# Designing a minibinder for a phosphopantetheinyl transferase

The target is a phosphopantetheinyl transferase from Actinomycetes.

Target sequence: MSSWGSAVVAFRGLSAPEELVAPMALDSVYTRAERLRSGEGRTLQHWAGRLAAKHAVLRLLGVPVSEESLGGVEVLPRPSAMCARSAACLHGHPPEVRLRSPLSADRPIRVSVSHTADLAVAVALSQPEDET

Starting binder: NLELREYRKGNRERLVFPMPLDDEEDEDDEDGIYWVVVNIKDGNYKVRLVTKKQLEEILGDDEDEFEEVEVV

Predicted structure:
Amino acid sequence: MSSWGSAVVAFRGLSAPEELVAPMALDSVYTRAERLRSGEGRTLQHWAGRLAAKHAVLRLLGVPVSEESLGGVEVLPRPSAMCARSAACLHGHPPEVRLRSPLSADRPIRVSVSHTADLAVAVALSQPEDET
Amino acid sequence: NLELREYRKGNRERLVFPMPLDDEEDEDDEDGIYWVVVNIKDGNYKVRLVTKKQLEEILGDDEDEFEEVEVV
Repeated sequence: MSSWGSAVVAFRGLSAPEELVAPMALDSVYTRAERLRSGEGRTLQHWAGRLAAKHAVLRLLGVPVSEESLGGVEVLPRPSAMCARSAACLHGHPPEVRLRSPLSADRPIRVSVSHTADLAVAVALSQPEDET
Repeated sequence: NLELREYRKGNRERLVFPMPLDDEEDEDDEDGIYWVVVNIKDGNYKVRLVTKKQLEEILGDDEDEFEEVEVV
């Protein structure tokens, strides 16, 4: 497997996050924390971006895609000092990646996510510096 | 969006955005940042993770190895 993974999620013409993950269940693919955080801003773009990040991480890890594996990758916004003071934080920061059992990695994982009007792109990178 | 740039050439589209290794400290440090390049042609996506120097070469006209990513 490569030292990084990537994924693209197209969402043009879709209206709800359930359509992004169908036939999988939304509540199985996204954790409760993710569902709460995704409701704070742009709904479909945020859902698609997080989904792309999940896929990118699974590709990095070489893990087959399933409800369980997607739900095992938790992608949450990372607060900054500026965001902690703002009621309407609009800054884009790389999200935080957490792996839930049985998923694990030898090294911390970083992701970067961006999107257009009709697709989201994510890249996941294994960082060697933290756990040498 | 995380500082996305879009480029078009005929039926090809290219997206470029940064991949910072540290979200708070690397705004001025070019060594701590990779770049994501997405090449799109006929609904196919190829994603590369590159350094700044490689990005400059790509924007000049160089196309290299990409990992194909299916739309999910």

Every structure and binding outcome here comes from computation, not experiment.

## P18A and P20A

Problem: Is replacing binder prolines P18 and P20 with alanine a neutral change for binding?

Solution: No, it is predicted to be detrimental. In the starting design, both sit in the binder's second strand, where P18 makes a backbone hydrogen bond to target S112 and P20 rests against target P94. The candidate cannot be placed reliably on the target. Proline restricts the backbone, so these rings may hold the strand in a useful shape. The starting design remains the template, the best design so far and the base for the next edits.

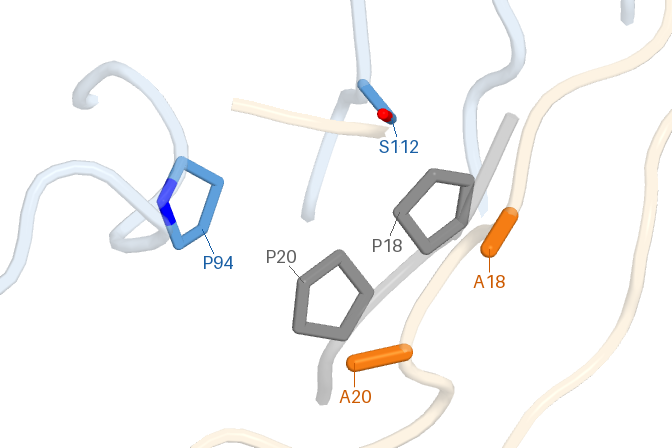
P18A and P20A are shown with target P94 and S112, with old side chains in gray, new ones in orange and target residues in blue. The close-ups each come from a single predicted structure, whose polar contacts are dashed; some don't hold up in repeat predictions, and the text doesn't count them.

## M19F and E25P

Problem: Is the M19F, E25P candidate predicted to bind more strongly?

Solution: Yes, it appears to. Binder M19, in the second strand, lies against target R110, V111, S112 and L125. F19 keeps all of these and adds V123, suggesting that a broad aromatic ring covers this partly hydrophobic patch better than a flexible methionine. Binder L4 also gains contact with target S114. Loop position 25 has no lasting target contact before or after, but an indirect effect of the proline is possible. Both edits enter the template.

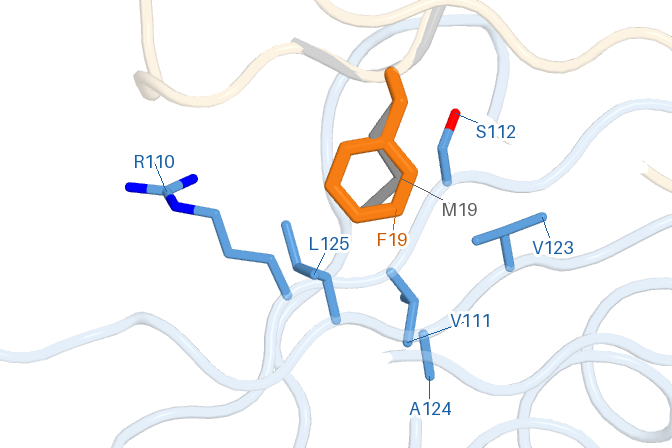
M19F is shown with target R110, V111, S112, V123, A124 and L125.

## Y45Q and L49A

Problem: Suppose Y45Q and L49A are introduced. What happens to binding?

Solution: It is predicted to weaken greatly. In the binder's fourth strand, Y45 covers target V8 and L119, while L49 meets target W4 and V123. No dependable binding arrangement emerges for the candidate. Polar glutamine and small alanine both offer less nonpolar surface, which probably leaves these hydrophobic target residues poorly covered. The template stays.

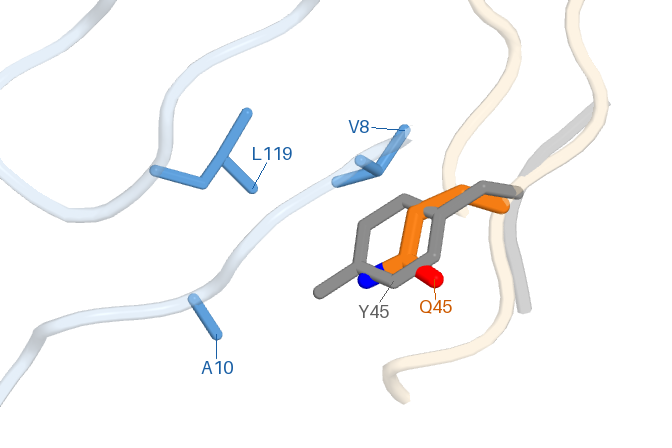
Y45Q is shown with target V8, A10 and L119.

## E6N, D22Y and V47Y

Problem: Are E6N, D22Y and V47Y together likely to harm binding?

Solution: Yes, the model predicts severe harm. In the binder's first strand, E6 lies against target T116, which the shorter N6 only grazes. Loop position 22 stays at the fringe of the interface. In the fourth strand, V47 touches target S6, and Y47 extends to W4 and V121 as well. However, the binder shifts, and its V38 and L49 lose target V121 and V123, respectively. Tyrosine may be too bulky here, gaining contacts at its neighbors' expense. None of the edits is kept.

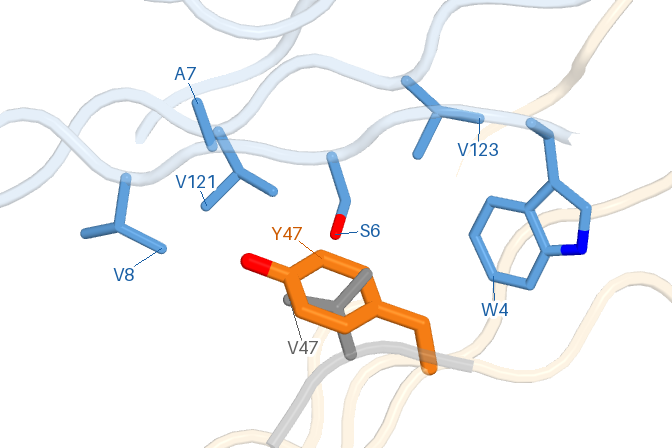
V47Y is shown with target W4, S6, A7, V8, V121 and V123.

## D23V and Y45K

Problem: Is the pair D23V and Y45K neutral as far as binding goes?

Solution: No, it is computed to be detrimental. Binder loop residue D23 forms salt bridges with target R78 and R110, whereas uncharged V23 merely brushes Q127. Binder D22 picks up a bridge to R110, but L21 loses its backbone hydrogen bond to that arginine. K45 still reaches target V8 and L119, though it puts a charge near nonpolar side chains. Either edit could account for the decline, and the template is unchanged.

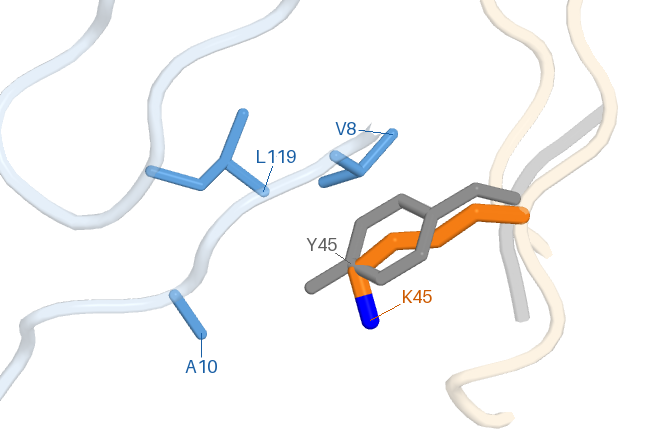
Y45K is shown with target V8, A10 and L119.

## L21E and V36L

Problem: Is the L21E, V36L candidate predicted to bind more strongly?

Solution: No, it appears to bind far more weakly. Binder L21, in the loop after the second strand, hydrogen-bonds to target R110 through its backbone, and V36, in the third strand, sits against target V123. The candidate's position on the target is uncertain. Glutamate adds charge to an already acidic loop, and leucine may crowd a space that suits valine, but both explanations are guesses. The edits are dropped.

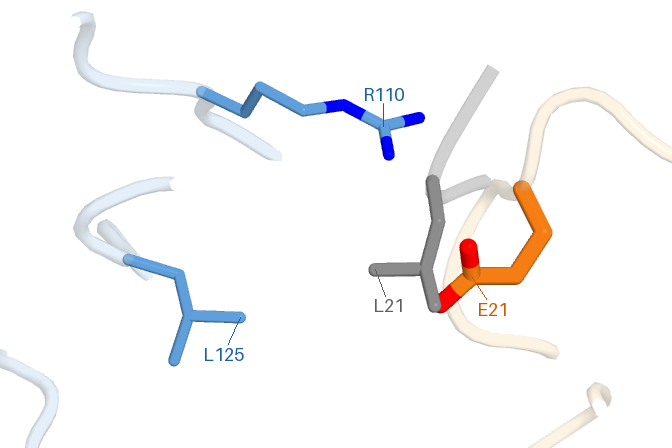
L21E is shown with target R110 and L125.

## P20S, L21A and L49V

Problem: Suppose the binder receives P20S, L21A and L49V. How does binding respond?

Solution: It is expected to weaken sharply. Binder position 20 touches the target only lightly before and after, and V49 retains leucine's contacts with target W4 and V123. A21, however, loses the backbone hydrogen bond to target R110, and binder F17 loses target V113. Alanine has the same backbone groups as leucine, so the missing bond suggests that the strand and its adjoining loop sit differently. The template stands.

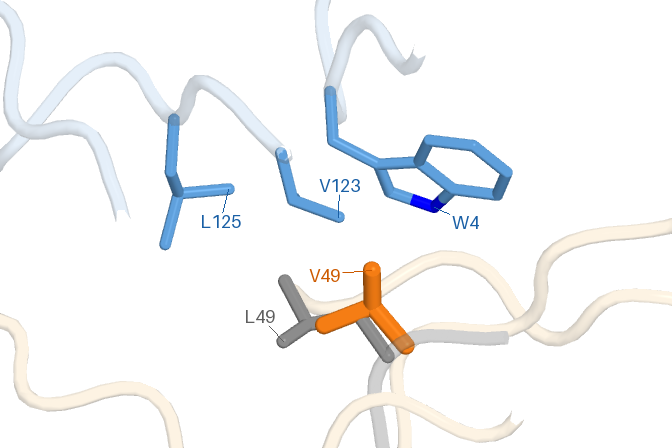
L49V is shown with target W4, V123 and L125.

## F17L and V47I

Problem: Is combining F17L with V47I likely to be harmful to binding?

Solution: Yes, it is predicted to be very harmful. Binder F17, in the second strand, spans target S112, V113, S114 and V121, while L17 keeps only S114. I47 adds target W4 to its S6 contact, but binder L49 loses V123. New contacts from binder F19 to target A124 and from the D22 backbone to R110 do not compensate. The likeliest reading is that leucine cannot cover the target's strands as the flat ring does. This candidate is set aside.

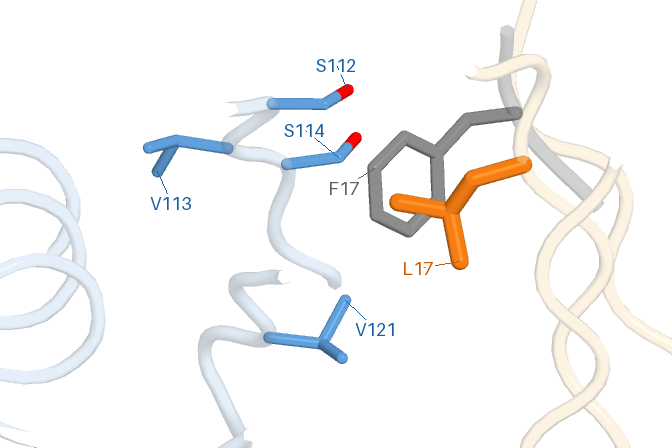
F17L is shown with target S112, V113, S114 and V121.

## P20S, D23Y and V38L

Problem: Do P20S, D23Y and V38L amount to a neutral change?

Solution: No, they are predicted to be strongly detrimental. Binder S20 sits closer to target P94 than the proline does and gains a backbone hydrogen bond to S112. L38, in the third strand, keeps valine's contact with target V121. But Y23 gives up both salt bridges, binder L21 loses its hydrogen bond to target R110, and binder L4 leaves S114. Although binder D22 now pairs with target R78, the pattern resembles the D23V candidate, suggesting that the acid at 23 helps anchor this loop. Nothing carries forward.

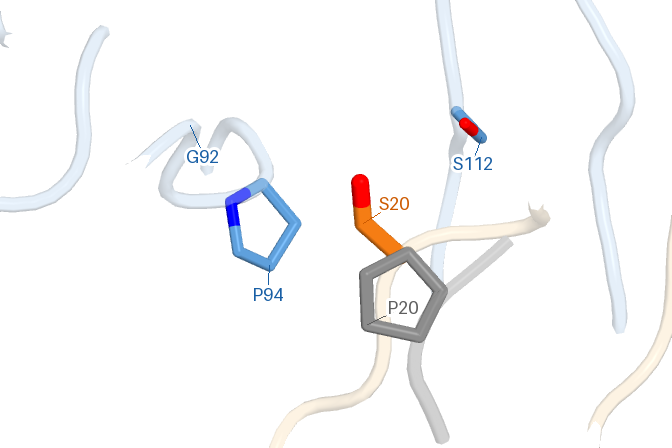
P20S is shown with target G92, P94 and S112.

## F19V and D23F

Problem: Does the F19V, D23F candidate bind more strongly in the model?

Solution: No, it appears much weaker, and no convincing complex is found. Valine is probably too short to cover the patch from target R110 to L125 that binder F19 occupies. Phenylalanine at 23 cannot form salt bridges with the target's arginines. With both features removed at once, their separate costs are unknown. The template is retained.

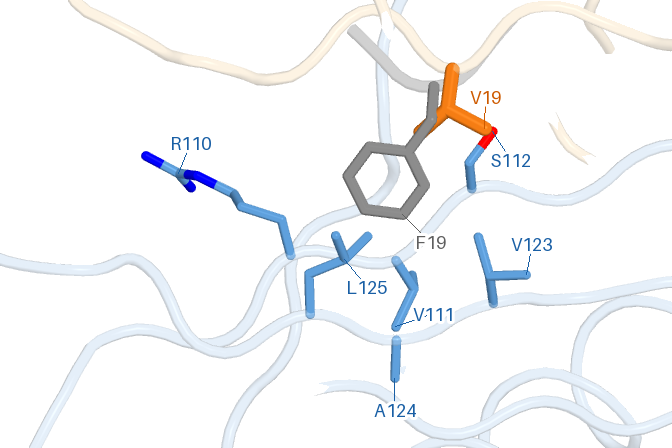
F19V is shown with target R110, V111, S112, V123, A124 and L125.

## F17M, F19K and D22E

Problem: Suppose F17M, F19K and D22E are made together. What becomes of binding?

Solution: It is predicted to fall steeply. The candidate has no well-defined placement. It lacks both rings that the binder's second strand lays across the target, and K19 would bring a positive charge near target R110 and hydrophobic V123 and L125. D22E keeps the charge of a peripheral loop residue and seems the least likely cause. The edits are discarded.

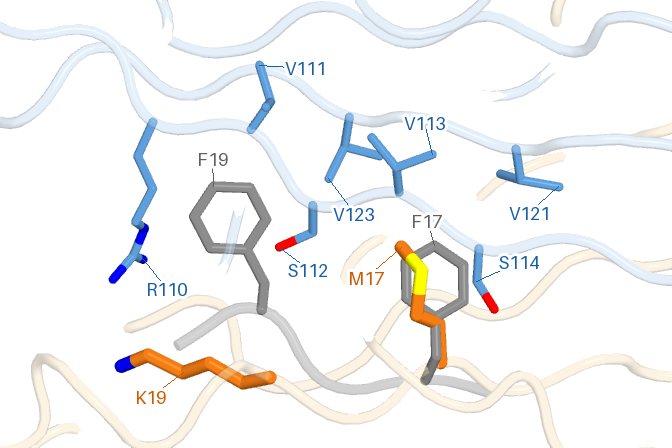
F19K and F17M are shown with target R110, V111, S112, V113, S114, V121 and V123.

## L4D and E6M

Problem: Are L4D and E6M likely to harm binding?

Solution: No, they are predicted to be beneficial. Binder loop residue L4 simply rests against target S114, whereas D4 hydrogen-bonds to it, a natural match for a serine hydroxyl. M6 keeps glutamate's contact with target T116, and its nonpolar chain may suit the threonine methyl group. Binder L15 gains target H115 and L21 gains a backbone hydrogen bond to Q127, although binder Y45 loses L119. The credit is shared, and both edits join the template.

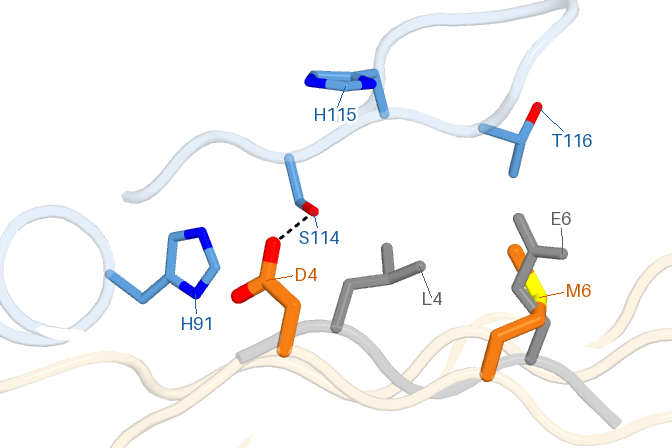
L4D and E6M are shown with target H91, S114, H115 and T116.

## P25Q and V47S

Problem: Is the pair P25Q and V47S neutral for binding?

Solution: No, it is modelled as detrimental. Binder position 25 still makes no consistent target contact. V47 lies against target S6, but the smaller, polar S47 only skims W4, S6 and V121. Binder L15 gains target V121, while L49 loses V123 and D23 loses its salt bridge to R78. Serine probably underfills this largely hydrophobic spot, and removing the proline may also loosen the loop. The template does not change.

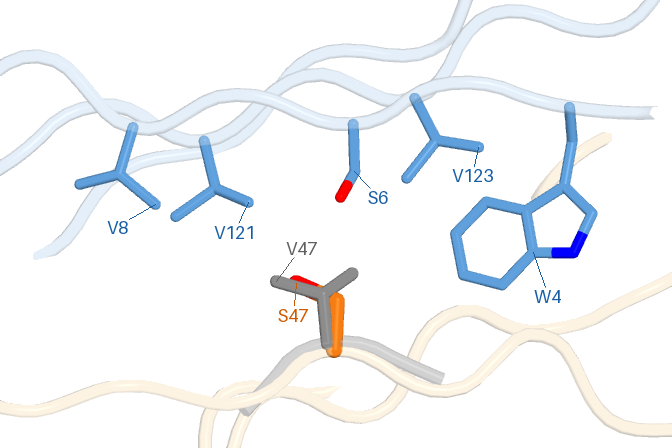
V47S is shown with target W4, S6, V8, V121 and V123.

## D4Y and F17H

Problem: Is the D4Y, F17H candidate expected to bind more strongly?

Solution: No, it appears to bind far more weakly, with no trustworthy docked structure. Bulky tyrosine replaces the binder aspartate that hydrogen-bonds to target S114. Histidine keeps a ring at 17, but a smaller and more polar one, plausibly a poorer partner for target V113 and V121. Neither edit is adopted.

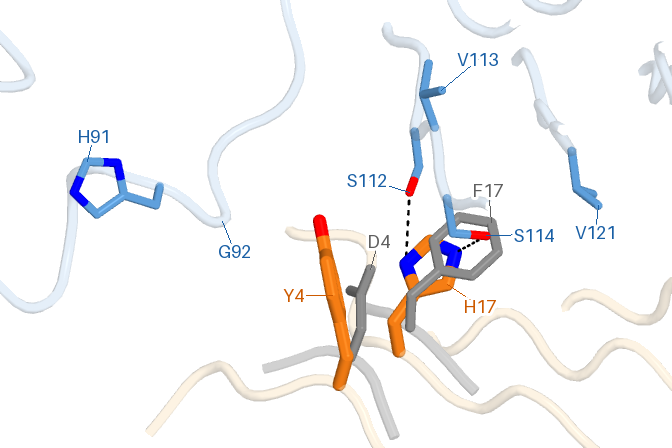
F17H and D4Y are shown with target H91, G92, S112, V113, S114 and V121.

## F17M and P18K

Problem: Suppose F17M and P18K are introduced. What happens to binding?

Solution: A large loss is predicted. The model cannot settle on a position for this candidate. Methionine lacks the flat face that binder F17 presents to target S112 through S114, and lysine frees the backbone where P18 hydrogen-bonds to S112. The outcome agrees with earlier candidates altered at either position, though it separates neither effect. The template stays.

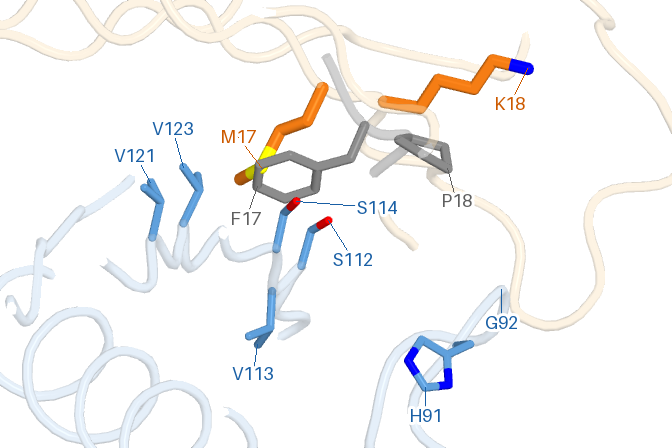
F17M and P18K are shown with target H91, G92, S112, V113, S114, V121 and V123.

## D22V, G32Q and V47I

Problem: Are D22V, G32Q and V47I likely to be harmful to binding?

Solution: No, they are expected to be beneficial. Binder I47 extends valine's contact with target S6 to W4 and V121, apparently filling the space without tyrosine's bulk. In the binder's loop, V22 only grazes target R110, and position 32 makes no sustained contact before or after. The contacts point to I47, although the loop edits may contribute. They also strengthen the suspicion that F17L causes the loss in the earlier candidate carrying V47I. All three edits are kept.

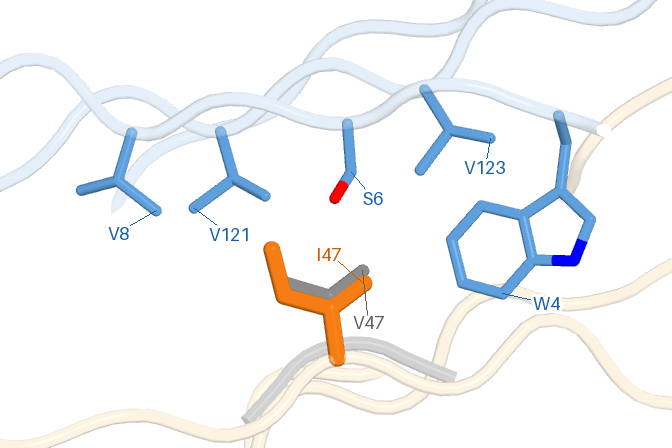
V47I is shown with target W4, S6, V8, V121 and V123.

## The resulting design

This last candidate is the best overall, carrying L4D, E6M, M19F, D22V, E25P, G32Q and V47I. Its interface is modelled with confidence, and it is predicted to bind far better than the starting design.

Final binder: NLEDRMYRKGNRERLVFPFPLVDEPDEDDEDQIYWVVVNIKDGNYKIRLVTKKQLEEILGDDEDEFEEVEVV

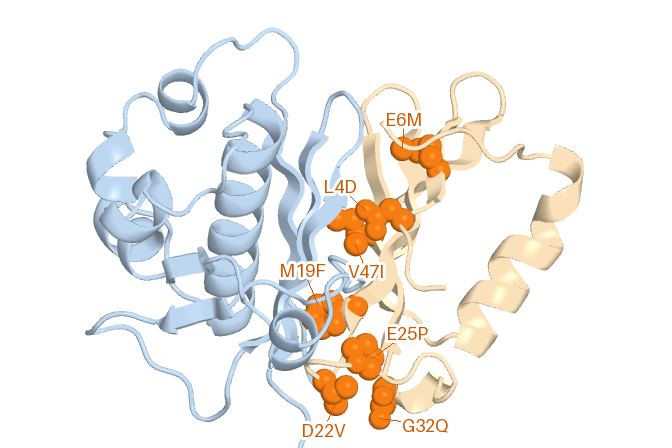
The final complex shows the target in pale blue and the binder in pale orange, with side chains that differ from the start as orange spheres.

## What this target wants from a binder

The predictions favor a binder strand lying along target R110 to S114, with phenylalanines at binder positions 17 and 19 and P18 between them making a backbone hydrogen bond to S112. Every candidate that replaces either phenylalanine fares much worse, and those replacing P18 or P20 also decline, always alongside other edits.

They also favor hydrophobic coverage of the target's sheet: binder Y34 on L125, V36 on V123, V38 on V121, Y45 on V8, and I47 and L49 around W4. Position 47 seems to prefer a medium, branched, nonpolar side chain to either serine or tyrosine.

At the edges, the favored design pairs binder D4 with target S114, M6 with T116 and D23 with R110, while the L21 backbone bonds to R110 and Q127. The predictions argue against removing the acid at 23, shrinking or charging the hydrophobic contacts, and adding bulk that pushes neighboring residues off the target.